The target was ADP-dependent (S)-NAD(P)H-hydrate dehydratase from Betaproteobacteria.

Target sequence: MPYHEQVELLTEAQCRSYSLKRQHDSHKGSYGDVLIVGGSPGIQGAALLAARAALFSGAGRVHIGFMSDFAGCDLHHPELMCRLAQQSDFHNACVVIGPGLGRDDSARHFVHLALSQSSKLVLDADALNLMAQDSASQAACRNRSLQGWQTIITPHPLEAARLLACSTEEIQDNRVQAARALASKLHTVALLKGAGSIIATPELTCLINSSGNAGLATAGTGDVLAGLCGALLAQRTAIQAASLACYLHGAAADDLVAHGVGPIGISASEFIPAIRTRLNALNSLAH

Starting minibinder sequence: SLYEELKRAMQVLAQYFFAEQFMKELLEFVKKNKDLTVDEFMKELEKLYEAKGGEDASKFEVVFAILKQLKKDGMTGSEGIHMLLEIVEEVLQ

Structure prediction before any mutation:
């Protein structure tokens, strides 16, 4: 069996095939609900970035479940339905948990709730750090595949190292194998972040993304990616959503630089309209 | 374009997999084998990979992914390897 048979480049043509046609008779329920869980005191902006990314990337409705008291609503995007995480419906939405989540007992509780209740789940940031230290949550994550539930993890190298109980040097020395190990260990689609992001499946298929530039190192771009994954997962399989999200995130950075924005000084919020533009361009070419 | 997509993949290998020495060895390997078809080249590359005993596995997997993409886009003869050579030379500059 050729060892390289399962590794492929992620191409624009592949991503174009994951675009979905908007029907004129559609209703907001046709595109799915997304719930962002996170936004602890001082880092509520992380949850807002993820939510705005989801809103601009085709989600039907976007909810935020904040970890604690919040300012009421996003005055620039009042469409975002804000409440406390304990008041949020994890069952009927694609859940994105992690952006600004924190690591306290409440955060741990909501990670377990998300794992047991949501059929479509993205785990990012401190959700991954909590899972790395909790064998019960890792087992719950693996068991999701037995129900046919769709799961994406989006670790950066340090989070990957924690999940695999190794050093970040070991992750970076063999990124393809690290991504495969994550997907195999947790029975998820794994999006290992970094320049040359790797997407791996439990079946050991790997895709290598080459879109993107140094502007993606800006704070908050990971929160945007997590929200983007959620919006796409609401209507797609985990591999389709992770692949399209990864490509769009990098392509949006490349588009911004091509128009003189960055790579120095791009803010995370500037990626969101660029992602929307690229997504619609792909959709137009596909249909 | 295909050239630009493959160049970006090669840049990922060169810059982010910490592969400078591997890239120099790859350049010499491509030069020695530039007149092969893509299938013939992949067979020679498999021999090199096996001789390395698993060393640089992810780096080889990136090169194989690039070669598979060349084939998917219809560049199956030595013109595909000439394009690969051009890309490797440009990235190593």
């Amino acid at each position: 069996m050729p060892y390289h048979e399962q590794v492929e480049l992620l191409t624009e043509a592949q991503c174009r095939s994951y675009s979905l046609k908007r029907q004129h008779d559609s209703h907001k329920g046709s595109y799915g609900d997304v719930l962002i869980v996170g936004g602890s005191p001082g880092i509520q902006g992380a949850a807002l970035l993820a939510a705005r990314a989801a809103l601009f990337s085709g989600a039907g409705r976007v909810h935020i479940g904040f970890m604690s008291d919040f300012a009421g609503c996003d005055l620039h995007h009042p469409e975002l339905m804000c409440r406390l995480a304990q008041q949020s419906d994890f069952h009927n939405a694609c859940v994105v948990i992690g952006p600004g989540l924190g690591r306290d007992d409440s955060a741990r509780h909501f990670v377990h709730l998300a794992l047991s209740q949501s059929s479509k789940l993205v785990l990012d940031a401190d959700a991954l750090n909590l899972m790395a230290q909790d064998s019960a949550s890792q087992a719950a994550c693996r068991n999701r595949s037995l129900q046919g539930w769709q799961t994406i993890i989006t670790p950066h190298p340090l989070e990957a190292a924690r999940l695999l109980a190794c050093s970040t040097e070991e992750i970076q020395d063999n990124r393809v194998q690290a991504a495969r190990a994550l997907a195999s260990k947790l029975h998820t689609v794994a999006l290992l972040k970094g320049a040359g992001s790797i997407i791996a499946t439990p079946e050991l298929t790997c895709l290598i993304n080459s879109s993107g530039n140094a502007g993606l190192a800006t704070a908050g771009t990971g929160d945007v990616l997590a929200g983007l994954c959620g919006a796409l997962l609401a209507q797609r399989t985990a591999i389709q959503a992770a692949s399209l999200a990864c490509y769009l995130h990098g392509a949006a950075a490349d588009d911004l630089v091509a128009h003189g924005v960055g790579p120095i000084g791009i803010s995370a919020s500037e990626f969101i309209p660029a992602i929307r533009t690229r997504l619609n361009a792909l959709n137009s070419l596909a249909h | 374009s295909l050239y630009e997509e493959l160049k970006r993949a090669m840049q990922v290998l060169a810059q982010y997999f910490f592969a400078e020495q591997f890239m120099k060895e790859l350049l010499e390997f491509v030069k020695k084998n530039k007149d092969l078809t893509v299938d013939e080249f992949m067979k020679e590359l498999e021999k090199l990979y096996e001789a390395k005993g698993g060393e640089d596995a992810s780096k080889f997997e990136v090169v194989f992914a690039i070669l598979k993409q060349l084939k998917k886009d219809g560049m199956t003869g030595s013109e595909g390897i000439h394009m690969l050579l051009e890309i490797v030379e440009e990235v190593l500059q």

Every judgment of binding here came from a prediction, and the structures were likewise computed rather than measured.

The first candidate carried V12E in the binder's helix 1, where Val12 rested against target Gly196 and Ser210. Predicted affinity was lower, and the starting design remained the incumbent. Glu12 hydrogen-bonded to the Gly196 backbone but lost the valine's packing, probably a poor trade given the cost of partly burying a charge.

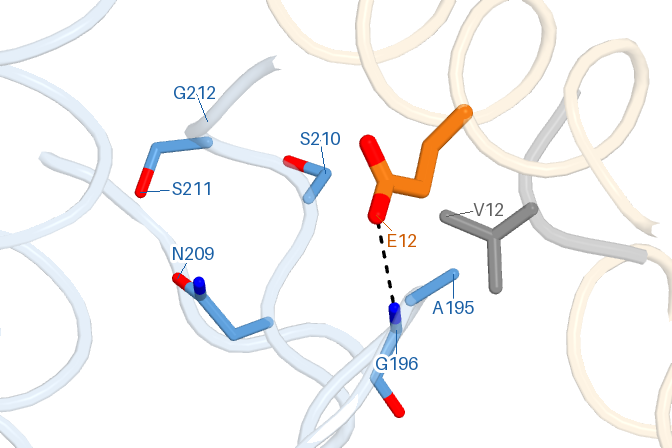
V12E beside target Gly196 and Ser210, with the old side chain gray, the new one orange and target residues blue. Each close-up shows one of several predicted models, with close polar atoms joined by dashes; the text follows the consensus of the predictions, so the two can differ.

In helix 4, F64Q replaced a ring that lay against target Tyr3. The substitution was predicted to diminish binding. Gln64 only grazed target Met1, suggesting that a flexible amide could not replace the aromatic packing.

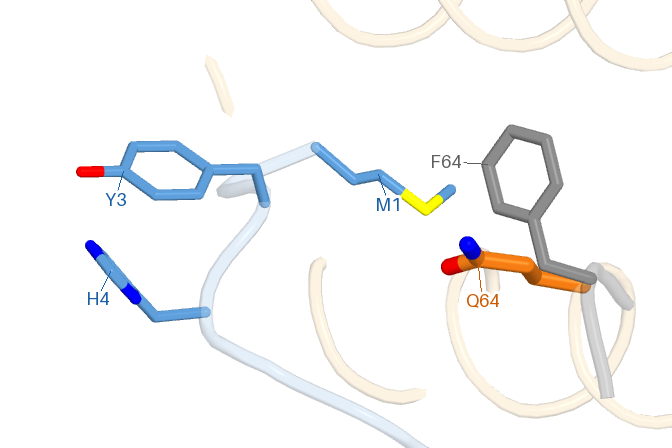
F64Q with target Met1, Tyr3 and His4.

V12Y came together with E61D. Binder Val12 touched target Gly196 and Ser210, while Glu61 in helix 4 met target Val7 and formed a salt bridge with Arg180. Predicted affinity was higher, and this candidate became the incumbent. Tyr12 spread across target Ala195, Gly196, Ser211 and Gly212, hydrogen-bonding to the backbone at Ser211 and Gly212. Asp61 gave up the salt bridge, hydrogen-bonded to target His4 and touched Val176. A ring with a polar tip plausibly suited the target's small loop residues, though the two substitutions were not separated here.

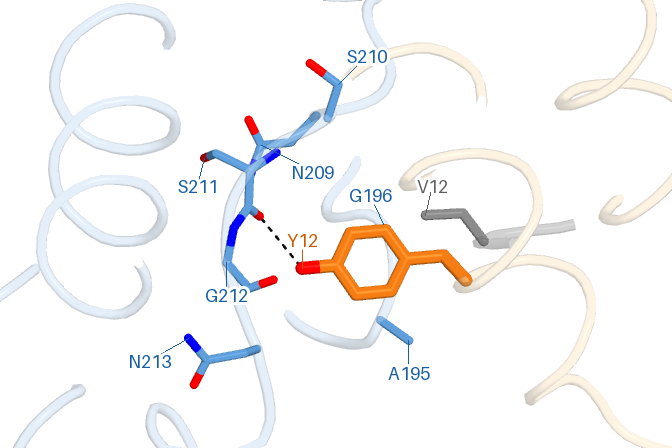
V12Y among target Ala195, Gly196, Ser211 and Gly212.

Y12I then removed that tyrosine from its seat on the target loops. The change was predicted to diminish binding. Ile12 reached just target Gly196 and Ser210, as valine had, and made no backbone hydrogen bonds. Because binder Asp61 stayed in place, this comparison supported a contribution from tyrosine itself, probably through its reach and hydroxyl.

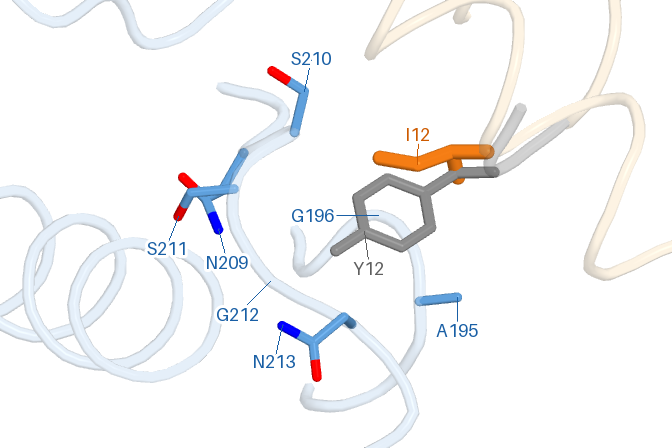
Y12I with target Gly196, Ser210, Ser211 and Gly212.

The next candidate combined A9I and K68W. Ala9 in helix 1 sat against target Leu9, and Lys68 in helix 4 lay along target Glu5, hydrogen-bonding to its backbone. Predicted affinity fell below the incumbent's. Ile9 found no partner beyond Leu9, and Trp68 merely brushed target Val7. Either the lost lysine contacts or the added bulk could have been responsible.

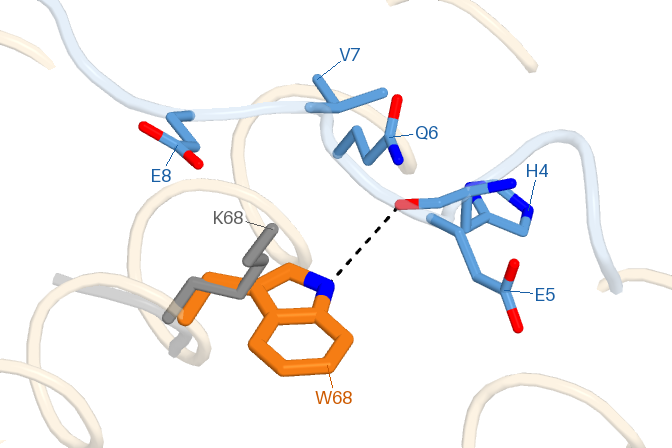
K68W beside target Glu5, Val7 and Glu8.

Y16F and Y49N replaced two binder tyrosines. Tyr16, in a loop, contacted target Arg175 and Ala195 and hydrogen-bonded to the Ala195 backbone; Tyr49 in helix 3 leaned on target His4. Together they were predicted to diminish binding sharply. Phe16 kept only the Ala195 packing, while Asn49 exchanged packing for a hydrogen bond to His4. Losing the hydroxyl at position 16 may have mattered, but so may losing the ring at 49.

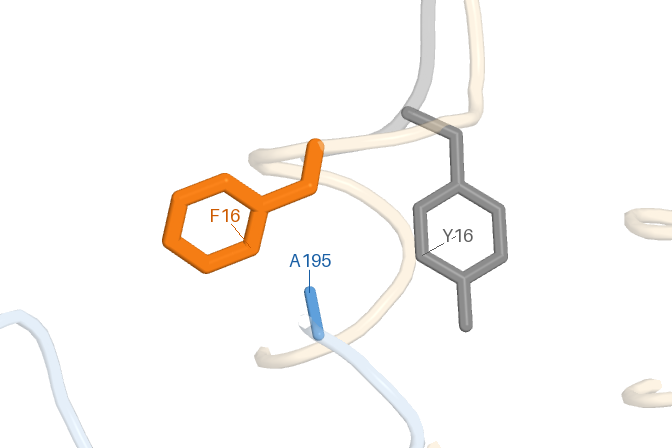
Y16F near target Ala195, with the old binder laid onto the new pose.

Y16E changed the same loop tyrosine, this time alongside S58L. Ser58 in helix 4 hydrogen-bonded to the target backbone from Gln172 through Arg175. This pair had lower predicted affinity. Glu16 scarcely reached target Ala195, and Leu58 made only glancing contacts, including with target Ile198 and Ile208. Leucine's side chain cannot hydrogen-bond and glutamate offers no ring for packing, so both may have contributed.

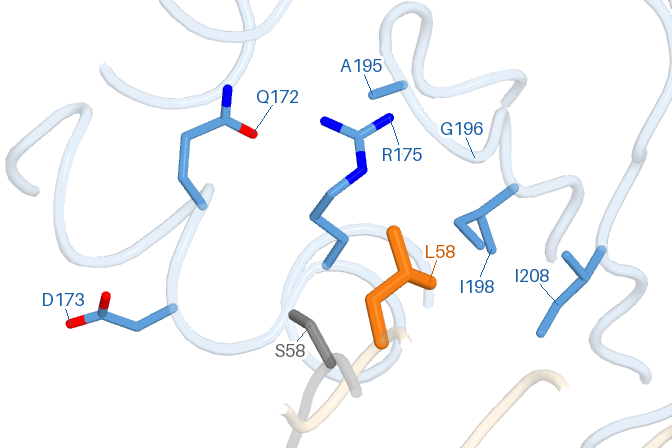
S58L with target Gln172, Asp173, Arg175, Ile198 and Ile208.

E5F altered helix 1, where binder Glu5 touched target Thr11 and hydrogen-bonded to Tyr247 and the Glu12 backbone. It was predicted to diminish binding. Phe5 settled against target Leu9 and Thr11 without those bonds, and binder Tyr12 lost its hold on target Ser211. The bulky ring may have disturbed how the helix sat.

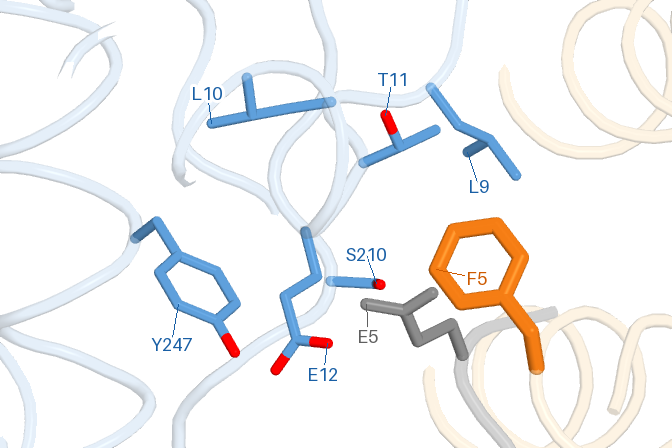
E5F among target Leu9, Thr11, Glu12 and Tyr247.

Another candidate paired E5S with Y16K, replacing the glutamate bonded to target Glu12 and Tyr247 and the tyrosine lying on target Arg175 and Ala195. Predicted affinity was much lower. Ser5 had no lasting contact, and Lys16 retained only packing against Ala195. As with phenylalanine and glutamate, position 16 lost its backbone hydrogen bond and Arg175 contact, a plausible cost that could not be separated from that of E5S.

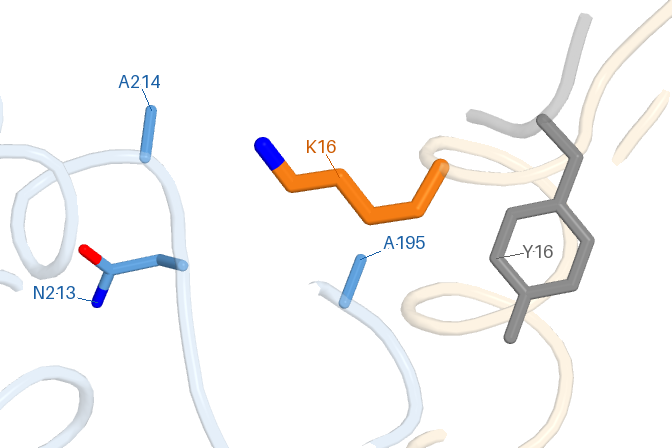
Y16K near target Ala195, Asn213 and Ala214, with the old binder superimposed on the new pose.

E5S appeared again with R8V. Besides binder Glu5, this removed Arg8 of helix 1, which touched target Ser210, hydrogen-bonded to the Gly212 backbone and formed a salt bridge with Asp254. Predicted affinity was about the same, and the incumbent stayed. Ser5 skimmed target Ser210, Val8 nestled against Ser210 and Ser211, and binder Gln15 gained contact with target Ala195. New packing may have offset the lost polar bonds; neither charged residue appeared indispensable.

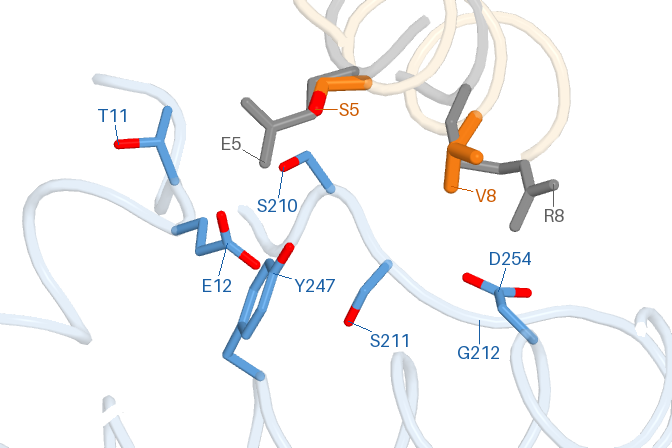
R8V and E5S with target Glu12, Ser210, Ser211, Tyr247 and Asp254.

L6M exchanged a helix 1 leucine that had only faint contact with target Leu9. Predicted binding was essentially unchanged, and the substitution was not kept. Met6 met Leu9 just as lightly, consistent with a position at the margin of the interface.

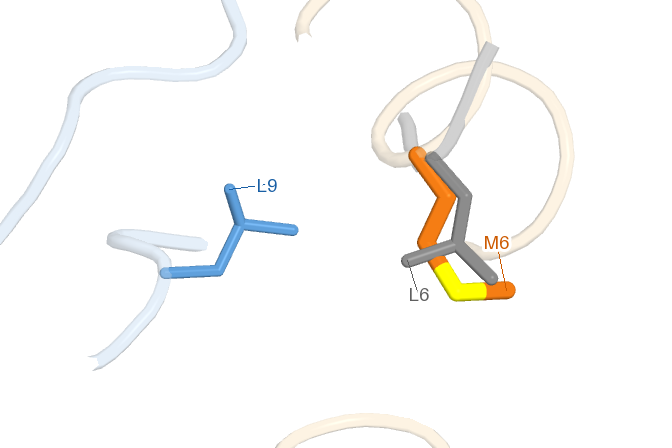
L6M beside target Leu9.

E5N was coupled with F64R. Binder Glu5 engaged target Thr11, Glu12 and Tyr247, while the incumbent's Phe64 rested on target His4. The combination was predicted to diminish binding greatly. Asn5 only grazed target Leu9 and Ser210, although Arg64 kept the His4 packing and added a hydrogen bond to it. Binder Arg8 lost its contacts, including the salt bridge to target Asp254. Helix 1 may have loosened, but the contacts did not establish which substitution was responsible.

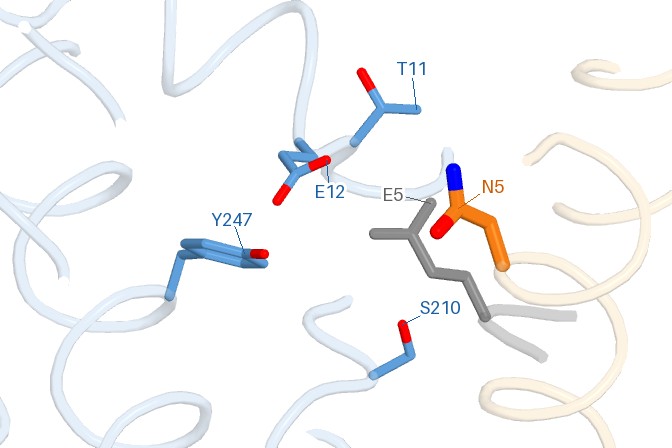
E5N with target Thr11, Glu12, Ser210 and Tyr247.

Y16W, made alone, replaced the loop tyrosine that contacted target Arg175 and Ala195. It was predicted to boost binding, and the candidate became the incumbent. Trp16 preserved the Arg175 packing and the hydrogen bond to the Ala195 backbone while reaching target Ile198. Nearby, binder Gln15 gained contact with target Ala195 and binder Phe17 with target Glu169, though binder Ser58 lost some hydrogen bonds. The indole probably helped by keeping a hydrogen-bond donor on a larger nonpolar surface.

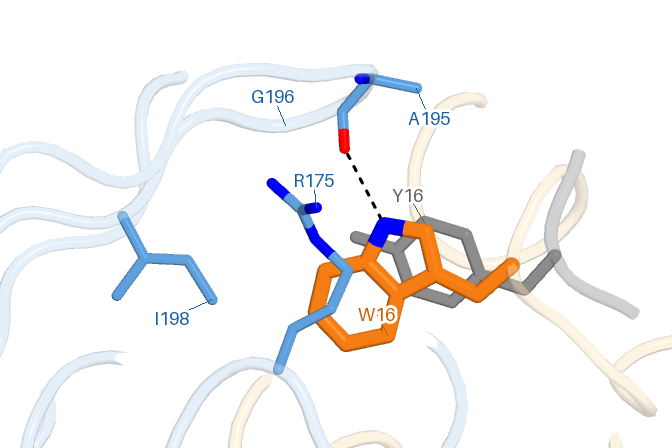
Y16W among target Arg175, Ala195, Gly196 and Ile198.

F18K, in the same binder loop, replaced a ring lying against target Asp173. Predicted affinity held about level, leaving the incumbent in place. Lys18 hardly touched Asp173 and formed no salt bridge despite the opposite charges. Binder Phe17 picked up contact with that aspartate, perhaps compensating.

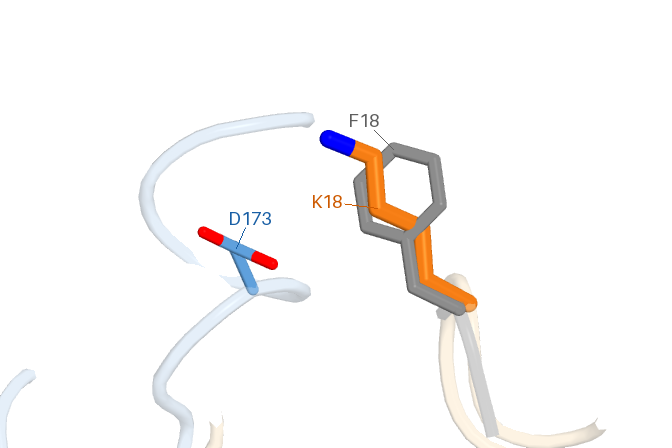
F18K beside target Asp173.

The best design overall carried V12Y, Y16W and E61D, and its predicted affinity was much higher than the starting design's.

Final sequence: SLYEELKRAMQYLAQWFFAEQFMKELLEFVKKNKDLTVDEFMKELEKLYEAKGGEDASKFDVVFAILKQLKKDGMTGSEGIHMLLEIVEEVLQ

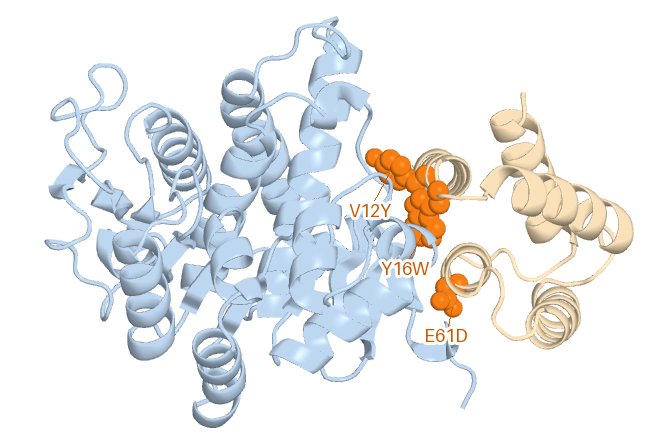
The whole final complex, with the target pale blue, the binder pale orange and the side chains from V12Y, Y16W and E61D as orange spheres.

Against this target, the predictions most clearly favored aromatic side chains that could also hydrogen-bond to loop backbone: tyrosine at binder position 12, against target Ala195, Gly196, Ser211 and Gly212, and tryptophan at 16, against target Arg175, Ala195 and Ile198. Helix 4 supplied much of the remaining modelled interface, with a small polar Ser58 beside target Asn174 to Val176, an aromatic Phe64 on target His4, and positive Lys68 and Lys72 paired with target Glu8. Of these helix 4 residues, only Phe64 was varied alone, and the separate value of Asp61 remained unknown.

The predictions tolerated methionine at binder position 6, lysine at 18, and serine at 5 when accompanied by valine at 8. They disfavored glutamate or isoleucine at 12, phenylalanine at 5 and glutamine at 64. With less certainty, because the substitutions came in pairs, they also argued against bulky nonpolar residues at 9, 58 and 68, and against giving up either the ring or the hydrogen-bond donor at 16.